Mutations in an antibody Fv against KhpA

The target is the RNA-binding protein KhpA from Liquorilactobacillus.

Target sequence: MTEADVRQLIIAIIKPLVAKPQMISLEVSQGSHFLIFNLSVAPQDLGRVIGRNGRIANALRTLIHNTRLNGKQRVRLIIKNT

Starting Fv, numbered sequentially along each chain: VH: EVQLLESGPELVRLGASVKVSCKASGYTFTSYNMYWVKQSHGKSLEWIGYIFPLDGDTSYNQKFKGKATLTVDKSSSTAFMHLNSLTSEDSAVYYCARLSLLLPNGKVRFYWGQGTSVTVSS VL: DIVMTQAAPSVPVTPGESVSISCRSSKSLVDSDGVIYLYWFLQRPGQSPQLLIYRASNRASGVPDRFSGSGSGTAFTLRISKVEAEDVGVYYCMQSNQLPLTFGGGTKLDVK

This is the structural model for those sequences.
């Protein structure tokens, strides 16, 4: 998978869940050991994205964290509100 | 530094079309929605719509459906707004804007283009 | 659509005085979590708008302390203490509680 593929996967999963799609952003930054995908949503949408008992966030993290970009680069998903 | 550079002023005929561009720099173009806003002379601001450059997904104010079409070119980091069937009511300044989410200092900022004046003549 | 109303089209002020600019919404902008999706912008003559206040009461990056926002529900106020000559322009409120995003009609601050 490429970085662009990971971006599109995250957005495709998240957009149907939010009430305020105008407030979504997905910024990528380089960490020490990970390429970090920073998903931001409106404050009221944070709970929707995390899901009951964290089930949605955990599933998305499982898909993302097991991905290696270009076969080598590890990735991490951070979910926050604005 | 984040910058949004819009195309220059347009003088167009009644019934014609115009395409306004907004070149983004200083950030990852596909990471943020791009908004378009109309400001008629002596009047308030009106939201036209936004486009998310990553997937091309758009949302329009109902007032502008059929009037405005938003597109992007990811390779040039440029957003476009096409206005068709121009009337005198379309004469305005048009802005592109990007909502900035949380900055490192915990603050929020918007970034606006300089505005594109569109004048529709008879 | 949520209608945003700024009843005063202009407010004259003398430098050093304080002023308040009002904005009302046709529906509550307070969500179930208490967050208020109201924003204030300043447009100086010949310039693009700039964000002053987000979520009713938070100053945007680079905005001086003399600007403050307050209010909840359907009534909101932007206060400018000790107005300076550079504060001249038109002040707009905007809501992002629901689409379409909507702006108030603007209030011109006429600094004498």
């Amino acid at each position: 998978m490429t970085e662009a593929d990971v971006r599109q996967l995250i957005i495709a999963i998240i957009k149907p869940l939010v009430a305020k799609p105008q407030m979504i952003s997905l910024e990528v930054s380089q960490g020490s050991h990970f390429l970090i995908f920073n998903l931001s949503v409106a404050p009221q949408d944070l709970g929707r994205v995390i899901g009951r008992n964290g089930r949605i966030a955990n599933a998305l993290r499982t898909l993302i964290h097991n991905t290696r970009l270009n076969g080598k680069q590890r990735v991490r998903l951070i979910i926050k509100n604005t | 530094e984040v910058q949004l550079l819009e195309s220059g002023p347009e003088l167009v005929r009644l019934g014609a079309s115009v395409k306004v561009s907004c070149k983004a720099s200083g950030y990852t173009f596909t990471s943020y929605n791009m908004y378009w806003v109309k400001q008629s002379h002596g009047k308030s601001l009106e939201w036209i719509g936004y486009i998310f450059p990553l997937d091309g997904d758009t949302s329009y104010n109902q007032k502008f459906k059929g009037k405005a079409t938003l597109t992007v070119d990811k390779s040039s980091s440029t957003a476009f707004m096409h206005l068709n069937s121009l009337t005198s009511e379309d004469s305005a300044v048009y802005y592109c804007a990007r909502l900035s989410l949380l900055l490192p200092n915990g603050k929020v900022r918007f970034y606006w283009g300089q505005g594109t004046s569109v004048t529709v003549s008879s | 659509d949520i209608v945003m109303t700024q009843a005063a089209p202009s407010v004259p002020v003398t430098p050093g005085e304080s002023v308040s600019i009002s904005c009302r919404s046709s529906k509550s902008l307070v969500d179930s979590d208490g967050v208020i999706y109201l924003y204030w912008f300043l447009q100086r003559p010949g310039q693009s708008p700039q964000l002053l206040i987000y979520r009713a009461s938070n100053r945007a990056s680079g905005v001086p302390d003399r600007f403050s926002g307050s209010g909840s529900g359907t009534a909101f106020t932007l206060r400018i203490s000790k107005v300076e000559a550079e504060d001249v322009g038109v002040y707009y409120c905007m809501q992002s509680n629901q689409l379409p995003l909507t702006f108030g009609g603007g209030t011109k601050l006429d600094v004498k």

All structures and outcomes here are predicted by computation, and none has been tested at the bench.

The first mutant is heavy Y32H/Y35H. Y32, in CDR-H1, lies against target S25 and hydrogen-bonds to E27, while Y35 touches target Q22 and bonds to its backbone. In silico, the mutant's affinity improves over the starting Fv, and it becomes the working design. H32 keeps the tyrosine's contacts and also rests against E27, as does its neighbour, heavy S31. H35 only grazes Q22. A smaller polar ring at 32 may let the loop sit closer to the target strand, but the two mutations arrive together and neither can be credited alone.

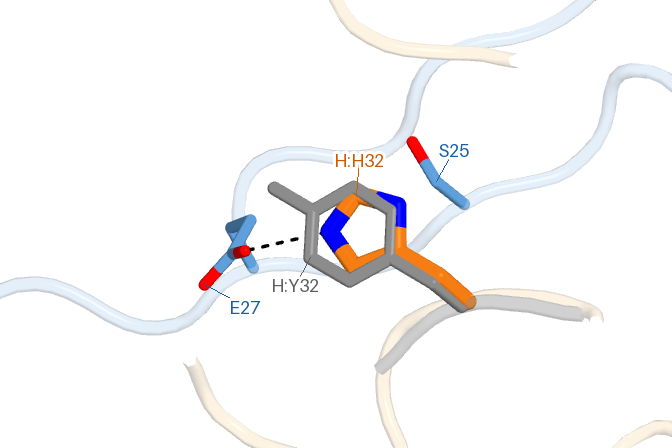
Heavy Y32H with target S25 and E27; in the close-ups the old side chain is gray, the new one orange and target residues blue. Throughout, dashed lines are the polar contacts of just the one model drawn; the discussion ignores those that don't recur across predictions.

Next is light N97I, in CDR-L3, where the asparagine's backbone hydrogen-bonds to target K20. With N97I introduced, predicted affinity falls, and the working design is unchanged. I97 retains the backbone bond, but neighbouring light S96 loses a hydrogen bond to target Q22. Isoleucine adds no contact of its own, and its branched, hydrophobic side chain may fit poorly in this part of the loop.

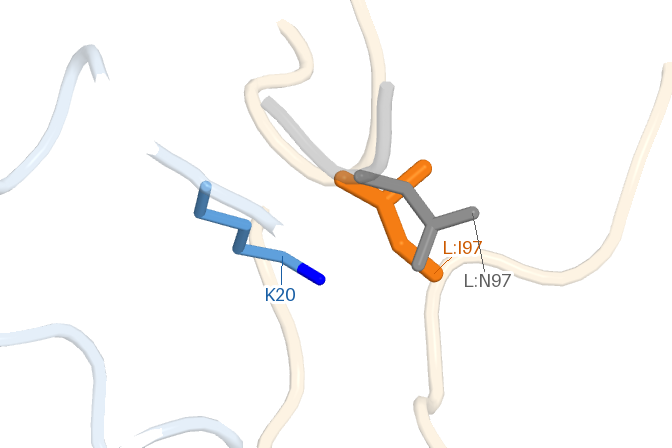
Light N97I with target K20.

Light D31W changes a CDR-L1 aspartate that forms a salt bridge with target K20 and both touches and hydrogen-bonds to Q44. For modelled binding to the target, D31W is harmful, and it is dropped. Tryptophan preserves both kinds of contact with Q44, but the salt bridge is gone. The likely cost is that a large neutral ring cannot balance the lysine's charge as a carboxylate does.

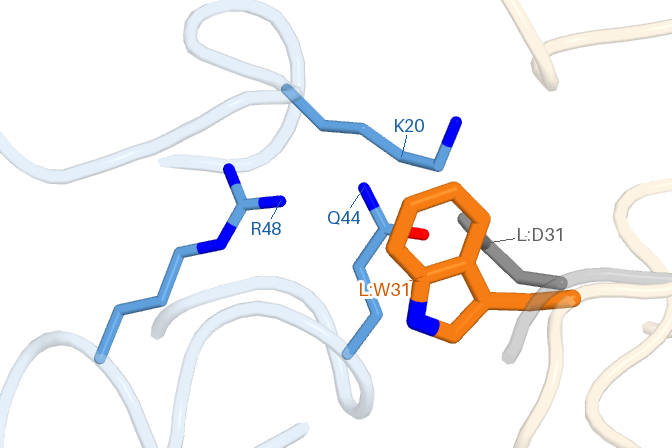
Light D31W with target K20, Q44 and R48.

Heavy F52E falls in CDR-H2, where the phenylalanine rests on I11 of a target helix. Against the working design, F52E likely loses on binding by a wide margin, and it is not kept. The complex cannot be placed with confidence, so there are no new contacts to read. Plausibly, the mutation removes a hydrophobic cover from I11 and leaves a charge where shedding water is expensive.

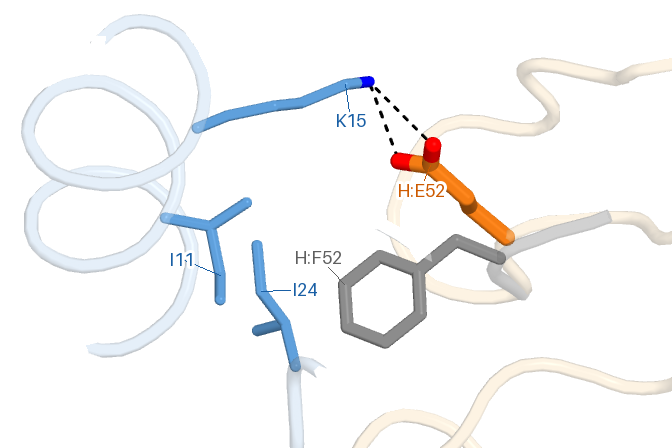
Heavy F52E with target I11, K15 and I24.

Heavy F52Y adds a hydroxyl to the same ring that lies on target I11. Under F52Y, predicted binding is worse, so phenylalanine stays. Y52 still touches I11, and the contacts alone do not explain the decline. The hydroxyl finds no hydrogen-bond partner on the target, which suggests, together with the glutamate result, that this site prefers a wholly nonpolar side chain.

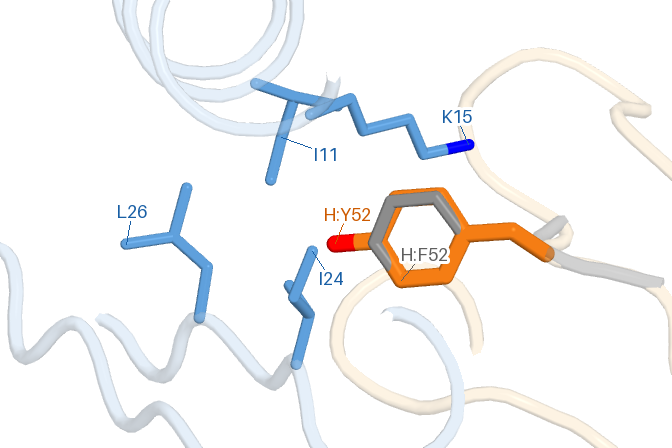
Heavy F52Y with target I11, K15, I24 and L26.

Heavy S31D returns to CDR-H1. The serine hydrogen-bonds to target R7, touches E27, and bonds to the L26 backbone through both its side chain and its own backbone. In silico, the S31D mutant's affinity improves over the working design, and the mutation is carried forward. D31 forms a salt bridge with R7, lies against R7 and L26, and keeps the backbone pairing with L26. The serine's other bond to L26 is lost, but heavy H32 now bonds to that backbone, and light R55 gains contact with target T82. The probable benefit is a charged partner for the arginine, on a side chain short enough to preserve the pairing with the strand.

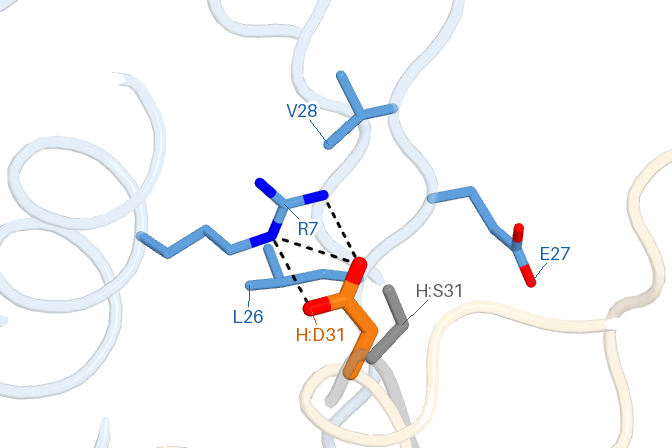
Heavy S31D with target R7, L26, E27 and V28.

The next mutant is heavy T28D/D57N. T28, in CDR-H1, only brushes target R7, and D57, in CDR-H2, makes a salt bridge with target K15. With T28D/D57N introduced, computed affinity falls, and neither mutation is kept. D28 gains a salt bridge with R7, while N57 has almost no contact with K15. One ion pair has in effect been traded for another. Since heavy D31 already pairs with R7, a further acid there may be worth less than the one removed from K15, though the mutations are not tested separately.

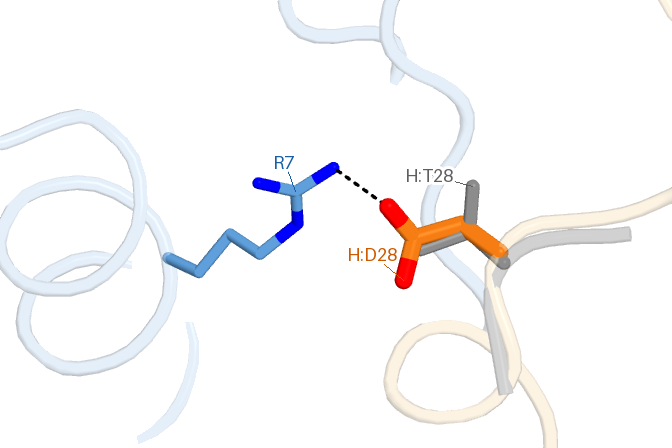
Heavy T28D with target R7.

Heavy F52Y is tried again, now alongside heavy D31, with the phenylalanine still resting on target I11. For predicted binding, F52Y is harmful in this background too, and the working design stands. Tyrosine again keeps the I11 contact. Elsewhere, heavy L103 picks up contact with target T82 as light R55 stops lying against it. The same outcome in two backgrounds strengthens the inference that the hydroxyl is unwelcome here.

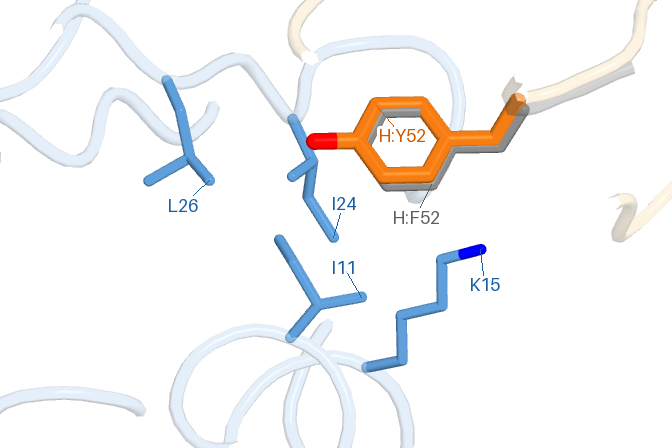
Heavy F52Y with target I11, K15, I24 and L26.

Heavy D31V/P104F alters two loops. D31 holds the salt bridge to target R7 and the backbone pairing with L26, and P104, in CDR-H3, touches target E27. Against the working design, D31V/P104F likely loses heavily on binding, and it is set aside. No reliable bound arrangement emerges. Valine cannot supply the charge that pairs with R7, and replacing proline with a bulky aromatic could reshape CDR-H3. Either or both may be responsible.

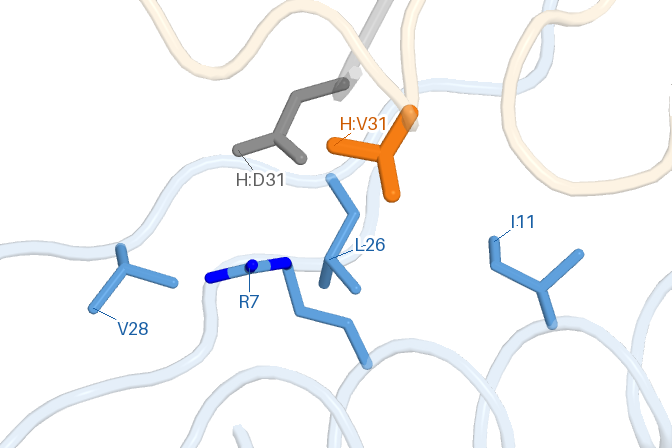
Heavy D31V with target R7, I11, L26 and V28.

Heavy L101N replaces a CDR-H3 leucine that makes only marginal contact with target T82. Under L101N, modelled binding is essentially unaffected, and the working design keeps its leucine. N101 is just as peripheral, skimming target M23 instead. When polar and hydrophobic side chains of similar size perform alike, it suggests that neither contributes much to the interface.

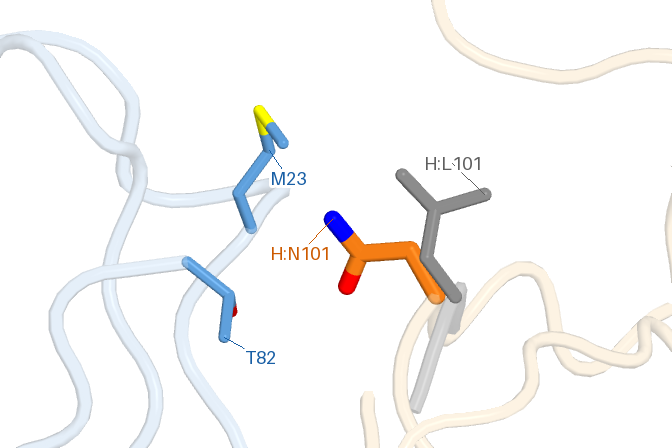
Heavy L101N with target M23 and T82.

The following mutant combines heavy F52D with light S96N. F52 covers target I11, and S96, in CDR-L3, hydrogen-bonds to target Q22 through both backbone and side chain. In silico, affinity declines sharply relative to the working design, and both mutations are discarded. D52 forms a salt bridge with K15 but gives up I11. N96 keeps a hydrogen bond to Q22 and touches M23, while losing the bond from its backbone. Heavy T28 also comes to rest on target R7. The result resembles that of F52E and fits the idea that an ion pair cannot replace the hydrophobic contact at 52, although S96N may share the blame.

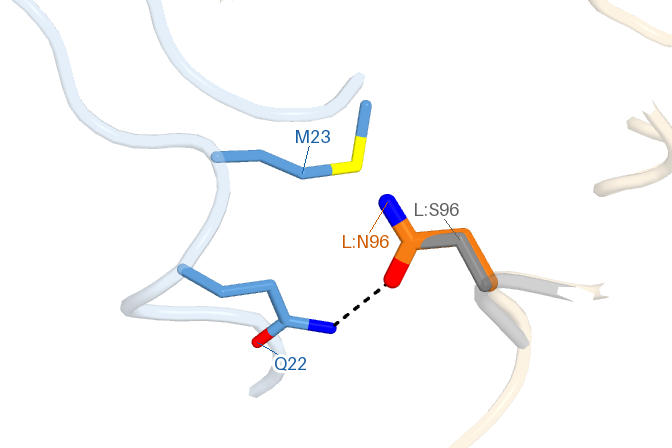
Light S96N with target Q22 and M23.

Heavy D31F is a single mutation of the aspartate that pairs with target R7 and lies along L26. With D31F introduced, predicted affinity falls steeply, so aspartate remains. The prediction does not settle on a trustworthy complex. Phenylalanine removes the charge, and its bulk may also obstruct the backbone pairing with L26. Considered with the serine, aspartate and valine versions, this points to a site that suits a small polar residue, preferably an acidic one.

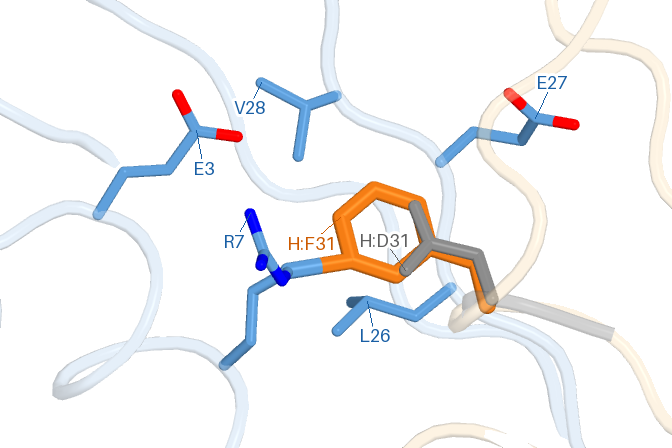
Heavy D31F with target E3, R7, L26, E27 and V28.

Light N97G removes the side chain from the residue whose backbone bonds to target K20. For computed binding, N97G is inconsequential, and it is not adopted. The backbone bond survives. Light D33 gains contact with target P43, light R55 no longer lies against P43 and T82, and light S96 loses a hydrogen bond to Q22. That S96 bond also disappears with N97I, so its loss is unlikely to explain the earlier decline by itself. Position 97 appears to work through its backbone, tolerating the removal of a side chain better than a branched hydrophobic one.

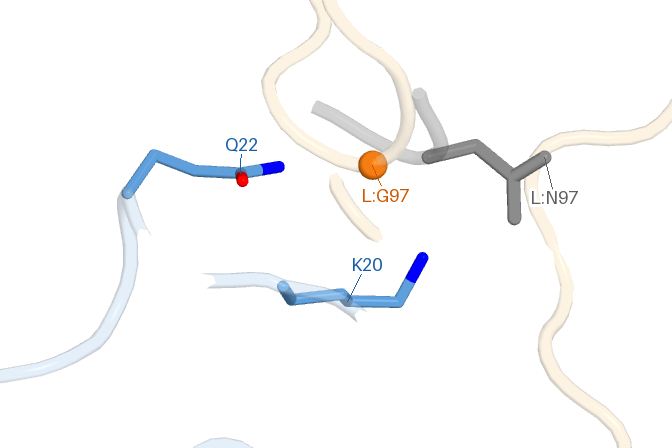
Light N97G with target K20 and Q22.

Light R55H changes a CDR-L2 arginine that lies against target P43 and T82 and hydrogen-bonds to the T82 backbone. Against the working design, R55H likely loses on binding, and arginine is retained. H55 makes only faint contact with M23 and T82. Light D33 gains contact with P43, and light S96 again loses a bond to Q22. Histidine is probably too short to reach the backbone of T82, the end of the target chain shown.

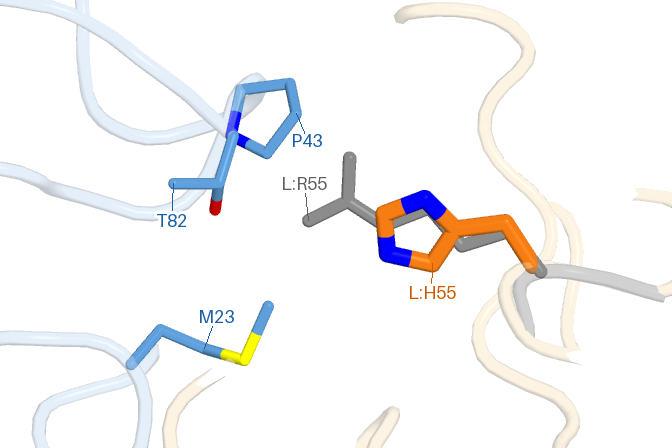
Light R55H with target M23, P43 and T82.

Heavy L101G strips the side chain from the CDR-H3 leucine that just reaches target T82. Under L101G, predicted binding is better, and the mutant becomes the working design. G101 only grazes target S25, and light R55 loses its contact with P43, so the contacts do not account for the gain. Since asparagine makes no difference here, the benefit may come from reduced bulk or from glycine's backbone freedom letting the loop settle.

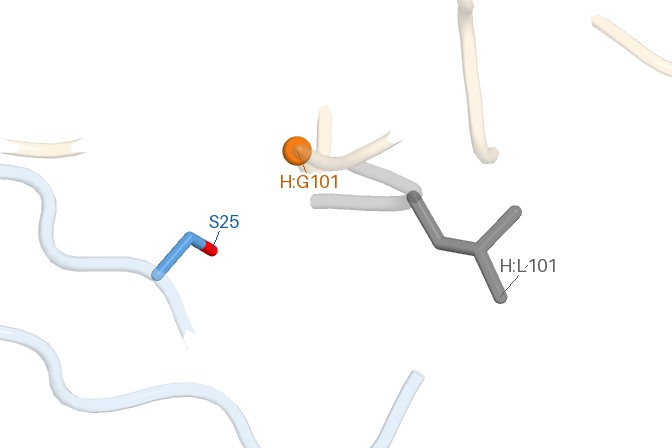
Heavy L101G with target S25, shown with the old binder laid onto the new pose.

The best design overall carries heavy S31D/Y32H/Y35H/L101G with the original light chain. It is predicted to bind far better than the starting Fv, and its interface is modelled with confidence.

Final Fv: VH: EVQLLESGPELVRLGASVKVSCKASGYTFTDHNMHWVKQSHGKSLEWIGYIFPLDGDTSYNQKFKGKATLTVDKSSSTAFMHLNSLTSEDSAVYYCARLSGLLPNGKVRFYWGQGTSVTVSS VL: DIVMTQAAPSVPVTPGESVSISCRSSKSLVDSDGVIYLYWFLQRPGQSPQLLIYRASNRASGVPDRFSGSGSGTAFTLRISKVEAEDVGVYYCMQSNQLPLTFGGGTKLDVK

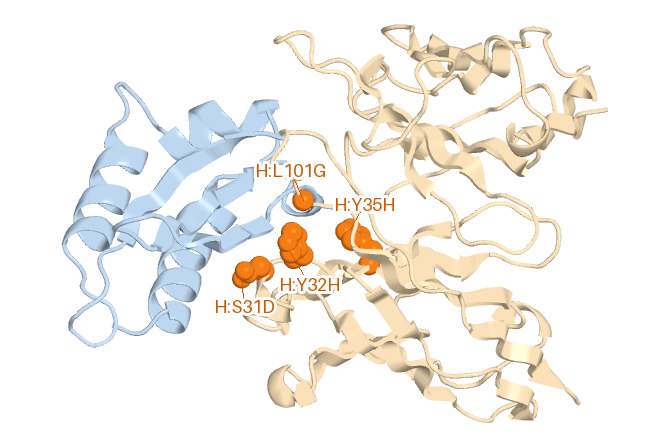
The whole final complex, with the target pale blue, the binder pale orange and the side chains that differ from the start as orange spheres.

Against KhpA, the predictions favor a nonpolar contact flanked by acids along the target helix bearing R7, I11 and K15. Heavy F52 covers I11, with heavy L54 beside it. Heavy D31 pairs with R7 while its backbone bonds to L26, and heavy D55 and D57 pair with K15. Histidines at heavy 32 and 35 are favored as a pair, with H32 lying along the target strand at S25 and L26. At heavy 101, glycine is preferred to leucine or asparagine.

On the light chain, the predictions favor keeping aspartate at 31, near target K20 and Q44, and the long arginine at 55 that reaches T82. Light S96 and the backbone of 97 supply hydrogen bonds to Q22 and K20. Light Y37, never mutated here, lies across K20, M23 and P43.

The predictions argue against a hydroxyl or an acid at heavy 52, a hydrophobic side chain at heavy 31, tryptophan at light 31, histidine at light 55 and isoleucine at light 97. They also discourage giving up an existing contact for a new salt bridge, since both mutants that do so are predicted to bind less well.